Scientist: The target is a bacterial MerR family transcriptional regulator, with this sequence: MLYTIGDVSERTGLPAPTLRYYDKEGLLPFVNRGNGGIRKFQDTDLEWLRMIECLKASGLQIKDIKRYIDLCVQGDSTIEERRQMFYKQIERVKRDMQALQNTLDTLTYKCWYYDTAAALGSVAAVKEIPLGEMPEKIRKLKEKIEKTHCRSFRKCGEDKK

The starting minibinder is: GDFLKENAKKYLRLLKLAYPNIKDKKERKAFKDAIKELKKLLKRYRSKDPRKLKAFDKKMDKAVEKARKIVQKRFYKNQFGL

Colleague: All structures and binding effects here are computed estimates, untested by experiment.

Scientist: Is the binder's A18L variant expected to bind less well than the starting design?

Colleague: Yes, far weaker binding is predicted. Ala18, in the binder's first helix, only grazes target Val73, and leucine yields no reliable complex. There may be too little room for it. The starting design remains the incumbent.

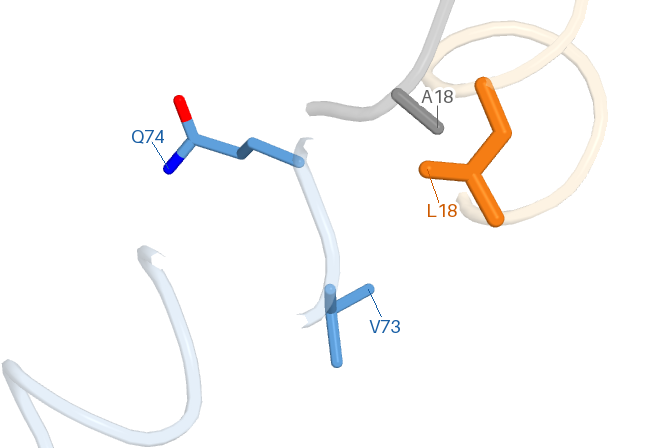
A18L near target Val73 and Gln74, with the old side chain gray, the new one orange and target residues blue. The close-ups each come from a single predicted structure, whose polar contacts are dashed; a bond that most other predictions lack is treated as absent in the text.

Scientist: Tell me whether K10M/L14W/A18L/L82Y leaves predicted binding better or worse.

Colleague: Far worse, by prediction, with no dependable pose. In the incumbent, Lys10 forms a salt bridge with target Asp23 and hydrogen bonds to the target backbone, which methionine's side chain cannot replicate. Leu14 rests on target Pro29 and Val73, and Leu82 on target Met51. Since A18L is damaging alone, the others cannot be judged.

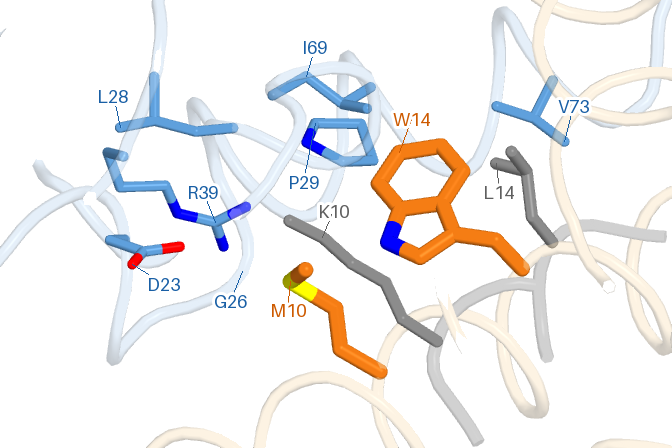
K10M and L14W, with target Asp23, Leu28, Pro29 and Val73.

Scientist: Is F3Y/N7D/Q72A/Q79S harmful or helpful?

Colleague: Helpful, the models suggest, so it becomes the incumbent. In the first helix, Tyr3 keeps phenylalanine's contacts with target Arg33 and Gly37, while Asp7 adds a hydrogen bond to target Gly34's backbone. In the third, Ala72 gives up a hydrogen bond to target Gln42 but still touches Phe30. Ser79 stays against target Trp48, picks up Cys72 and bonds to Tyr68 through its own backbone. No single replacement can take the credit.

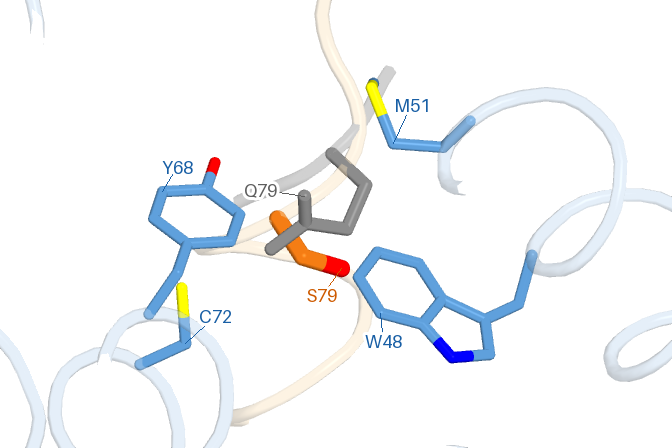
Q79S, with target Trp48, Met51, Tyr68 and Cys72.

Scientist: Should S79W go into the affinity-maturation round?

Colleague: No; it is predicted to undermine binding severely. Tryptophan reaches target Met51 and Cys54 but loses serine's contacts with target Trp48 and Cys72 and the hydrogen bond to Tyr68. Binder Ala72 also leaves target Phe30. The large ring probably disturbs how the helix sits.

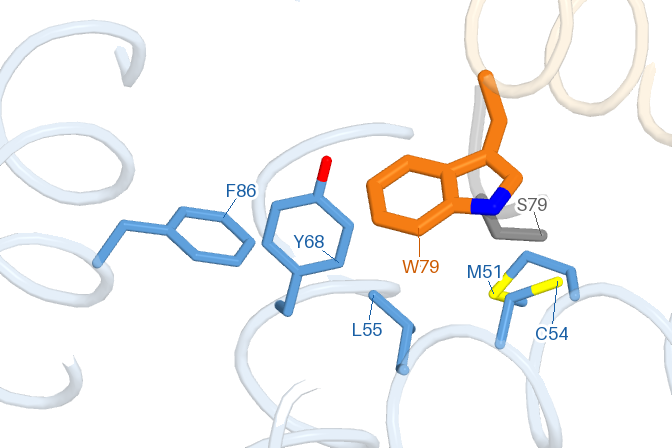
S79W, with the old binder overlaid on the new pose, near target Met51, Cys54 and Tyr68.

Scientist: What does D7G/R13L/K54R/N78M do to binding?

Colleague: It weakens predicted binding. Gly7 loses aspartate's hold on the target's Asn32–Gly34 loop, and Leu13 cannot keep arginine's salt bridge to target Asp70. Met78 still touches target Cys72 but drops a side-chain hydrogen bond to Arg82. Position 54 has little contact either way. The lost polar interactions plausibly share the blame.

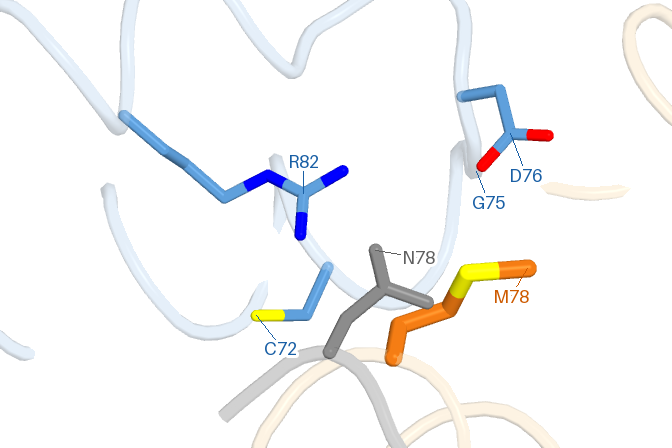
N78M, with target Cys72, Gly75 and Arg82.

Scientist: Is the Y11M variant expected to bind less well than the incumbent?

Colleague: No; better binding is predicted, and it is carried forward. Tyr11 hydrogen-bonds to target Asn32, whereas methionine merely brushes Pro29, Phe30 and Asn32. Binder Lys10, however, trades target Asp23 and Leu28 for hydrogen bonds to Asn32 and the Pro29 backbone. The flexible methionine may let its neighbor settle against this loop.

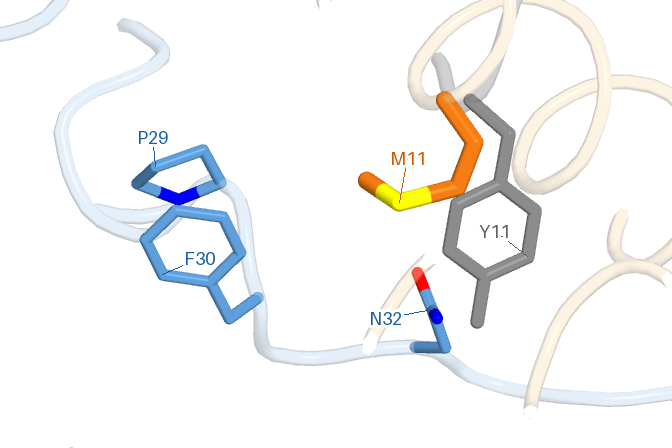
Y11M, with target Pro29, Phe30 and Asn32.

Scientist: Tell me whether K10R/R13K/N21R/V71A leaves modeled binding better or worse.

Colleague: Much worse in the prediction, and the pose moves. Arg10 keeps lysine's hydrogen bonds but not its packing on target Pro29. Lys13 loses the salt bridge to target Asp70, Arg21 the hydrogen bond to target Ser77, and Ala71 the contact with target Val73. Preserving charge at positions 10 and 13 does not guarantee the same contacts.

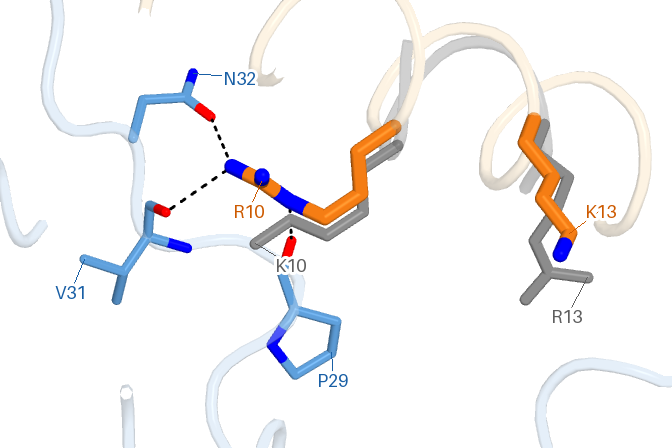
K10R and R13K, with the old binder overlaid on the new pose, near target Pro29, Val31 and Asn32.

Scientist: Is Y3F harmful or helpful?

Colleague: Neither, apparently; predicted binding is about equal, and Tyr3 stays. Both rings lie against target Arg33 and Gly37, so the hydroxyl seems dispensable. That suggests F3Y contributes little to the earlier gain.

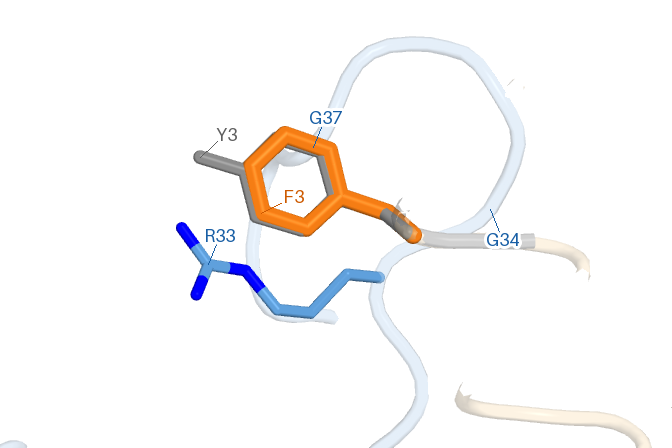
Y3F, with target Arg33, Gly34 and Gly37.

Scientist: Should D7F/M11F/A72V/F75V go into the affinity-maturation round?

Colleague: No; modeled binding falls sharply. Phe7 lies along the target loop without aspartate's hydrogen bonds, Phe11 makes only glancing contact, and Val72 touches target Phe30 as alanine does. Binder Phe75 spans the target's hydrophobic patch of Phe30, Trp48, Ile69, Cys72 and Val73, but valine misses Ile69 and Cys72. Either the lost bonds or the lost packing could be responsible.

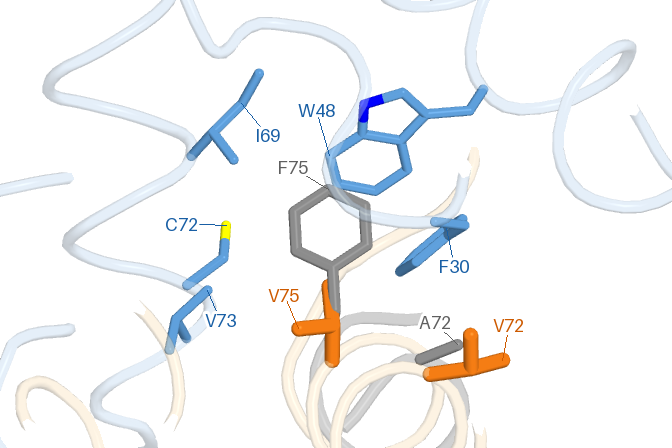
F75V and A72V, with target Phe30, Trp48, Ile69, Cys72 and Val73.

Scientist: What does K10E do to binding?

Colleague: It greatly weakens predicted binding. Lysine donates hydrogen bonds to target Asn32 and the backbone of Pro29 and Val31. Glutamate cannot donate to those carbonyls and barely reaches target Gly26. New salt bridges from binder Asp7 to target Arg33 and Arg39 do not compensate.

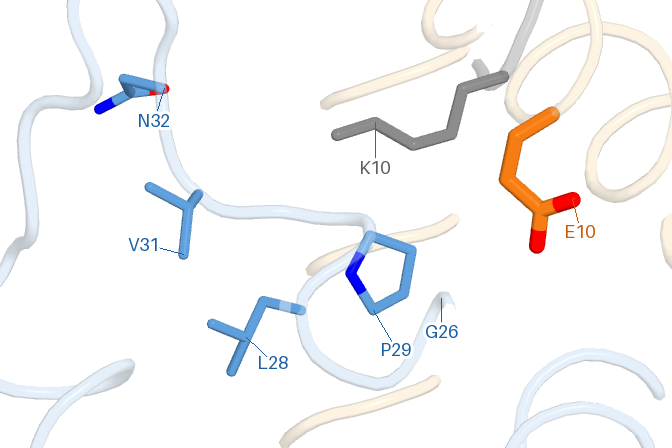
K10E, with target Gly26, Pro29, Val31 and Asn32.

Scientist: Is the G1Q variant expected to bind less well than the incumbent?

Colleague: No, comparable binding is predicted, and Gly1 stays. Its backbone hydrogen-bonds to target Asn35, while glutamine makes no lasting contact. That bond at the chain's tip seems to matter little.

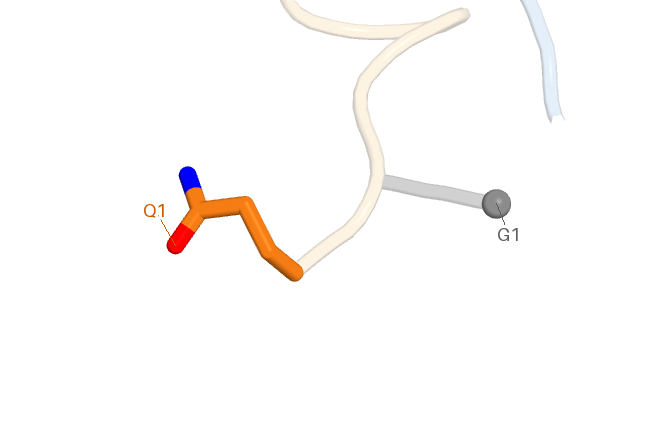
G1Q, with the old binder overlaid on the new pose and no target residue close enough to draw.

Scientist: Tell me whether K10H leaves predicted binding better or worse.

Colleague: Far worse, as computed. Histidine keeps none of lysine's contacts, and binder Asp7 slips off target Asn32. Being shorter and mostly uncharged, histidine is probably a poor match for the loop's carbonyls.

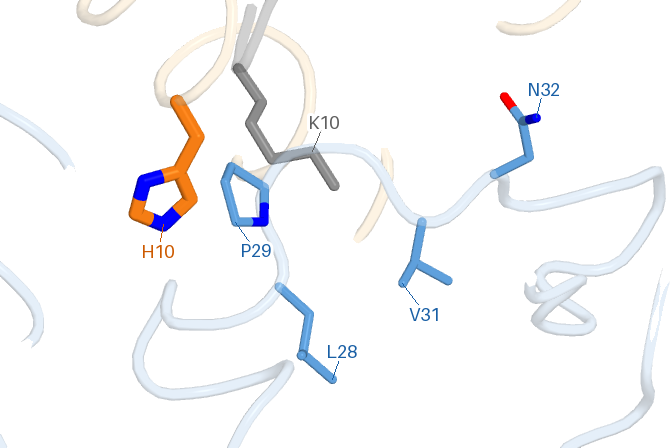
K10H, with target Pro29, Val31 and Asn32.

Scientist: Is D57H harmful or helpful?

Colleague: Neither, by prediction, so the incumbent stands. Asp57, in the third helix, skims target Asn35; histidine packs against it and adds a hydrogen bond. Meanwhile binder Leu82 loses target Met51. An extra peripheral bond need not bring a net gain.

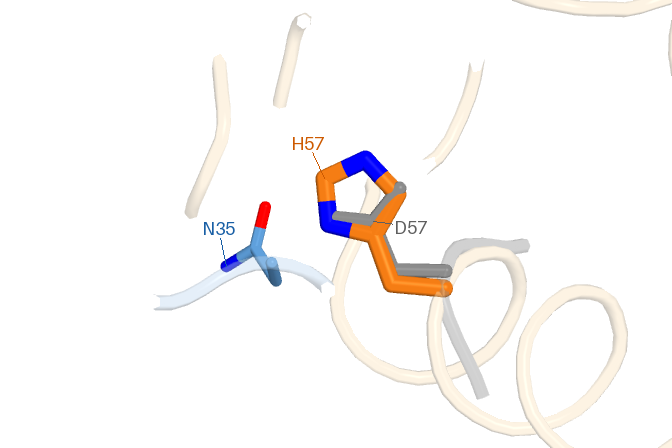
D57H, with target Asn35.

Scientist: Should D57E/E65T/R74M/F75Y go into the affinity-maturation round?

Colleague: No; it is expected to undermine binding. Glu57 gains a hydrogen bond to target Asn35, and position 65 stays out of steady contact. Met74 packs on target Val73 but forfeits arginine's bonds to the Val73 and Gln74 backbone. Tyr75 keeps phenylalanine's partners, though its hydroxyl may suit that nonpolar patch poorly. Binder Lys10 also loses contacts, so the cause is unresolved.

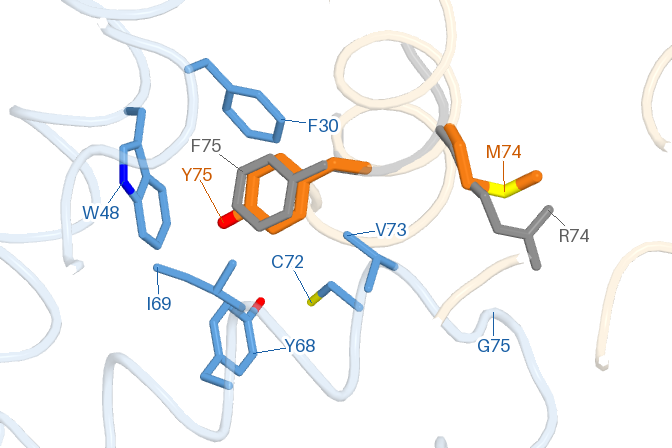
F75Y and R74M, with target Phe30, Trp48, Ile69, Cys72 and Val73.

Scientist: What does R13Y/R68Y/V71I/F75L do to binding?

Colleague: It weakens modeled binding substantially. Tyr13 swaps the salt bridge to target Asp70 for hydrogen bonds to Lys66 and Asp70. Binder Tyr68 adds bonds to target Phe30 and Gln42, where arginine only packs. But Ile71 loses valine's contacts with target Phe30 and Val73, and Leu75 exchanges target Ile69 for Pro29. Poorer hydrophobic fit may outweigh the new bonds.

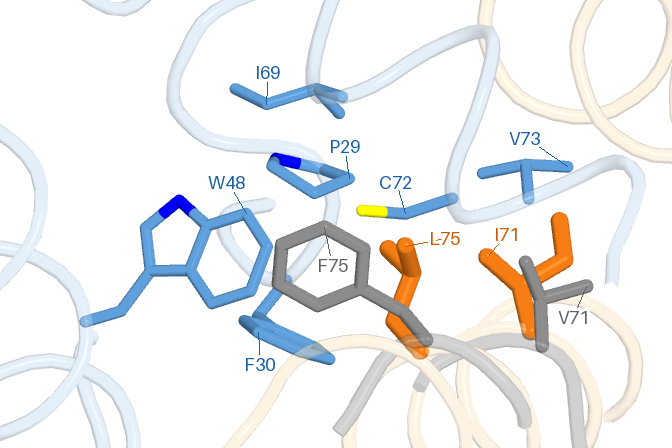
F75L and V71I, with target Pro29, Phe30, Trp48, Ile69 and Val73.

Scientist: Is the L17E/A18S/N21S/F75N variant expected to bind less well than the incumbent?

Colleague: Yes, much weaker binding is predicted, and no credible complex emerges. In the incumbent, Leu17, Ala18 and Asn21 lie along target Asp70, Val73, Gln74 and Ser77. Glu17 would bring negative charge near target Asp70, and Asn75 a polar amide into the hydrophobic patch. Both are plausible causes, but neither is isolated.

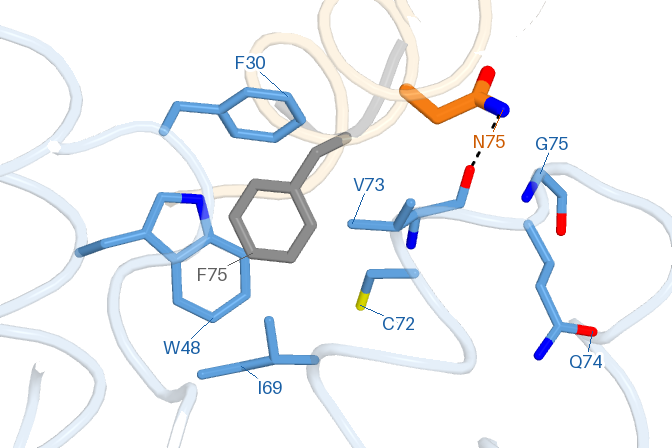
F75N, with target Phe30, Trp48, Ile69, Cys72 and Val73.

Scientist: Tell me whether D7T leaves computed binding better or worse.

Colleague: Worse, according to the models. Threonine loses aspartate's packing on target Asn32 and its bonds to the Arg33 and Gly34 backbone. Aspartate, like the original asparagine, presumably has the reach and shape to bond with this loop.

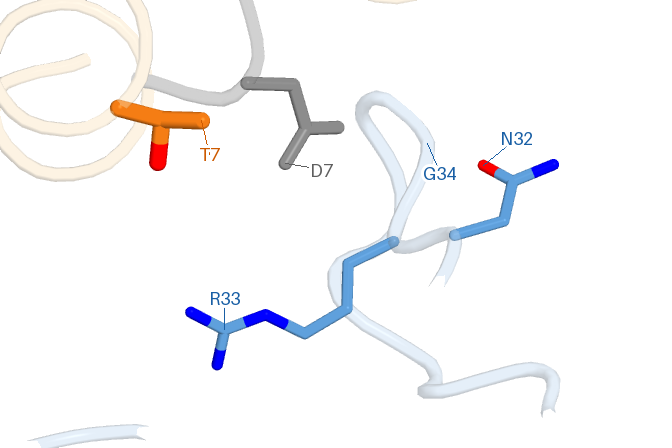
D7T, with target Asn32, Arg33 and Gly34.

Scientist: Is K10W harmful or helpful?

Colleague: Very harmful, the prediction says. Tryptophan rests on target Gly26 and abandons lysine's bonds to Pro29, Val31 and Asn32. As with glutamate and histidine, binder Asp7 changes its contacts too, suggesting that Lys10 positions this stretch of helix.

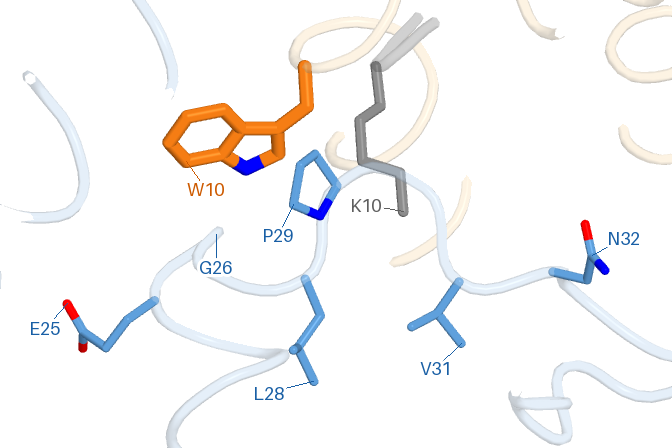
K10W, with target Gly26, Pro29, Val31 and Asn32.

Scientist: Which design comes out best overall?

Colleague: The one carrying F3Y/N7D/Y11M/Q72A/Q79S, predicted to bind far better than the start, with a confidently modeled interface: GDYLKEDAKKMLRLLKLAYPNIKDKKERKAFKDAIKELKKLLKRYRSKDPRKLKAFDKKMDKAVEKARKIVAKRFYKNSFGL

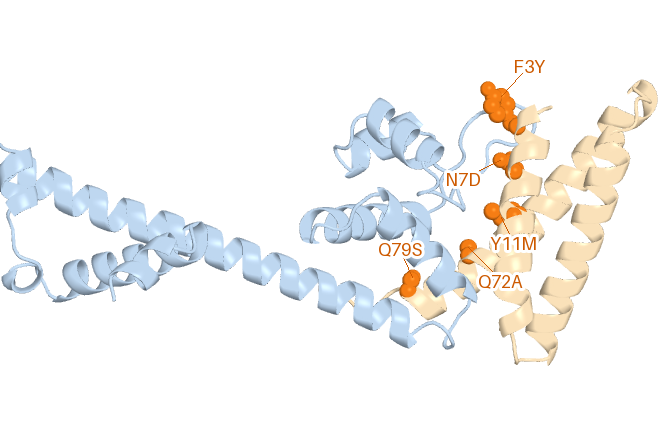
The final complex, with the target pale blue, the binder pale orange and side chains differing from the start as orange spheres.

Scientist: What does this target want from a binder?

Colleague: Against the target's Pro29–Gly34 loop, the predictions favor Lys10 as a long, charged hydrogen-bond donor, Asp7 to bond with the backbone, and methionine over tyrosine at binder position 11. Either phenylalanine or tyrosine serves at 3.

Against the hydrophobic patch around target Phe30 and Trp48, they favor Phe75, flanked by Val71 and the small Ala72 and Ser79. They also favor keeping Arg13 opposite target Asp70 and Arg74 by the target backbone. Apart from Ser79, the evidence for these comes only from combined replacements.

The models argue against replacing Lys10, putting leucine at 18 or tryptophan at 79, and giving up Asp7's hydrogen bonds. Changes at binder positions 1 and 57, near target Asn35, offer no predicted gain.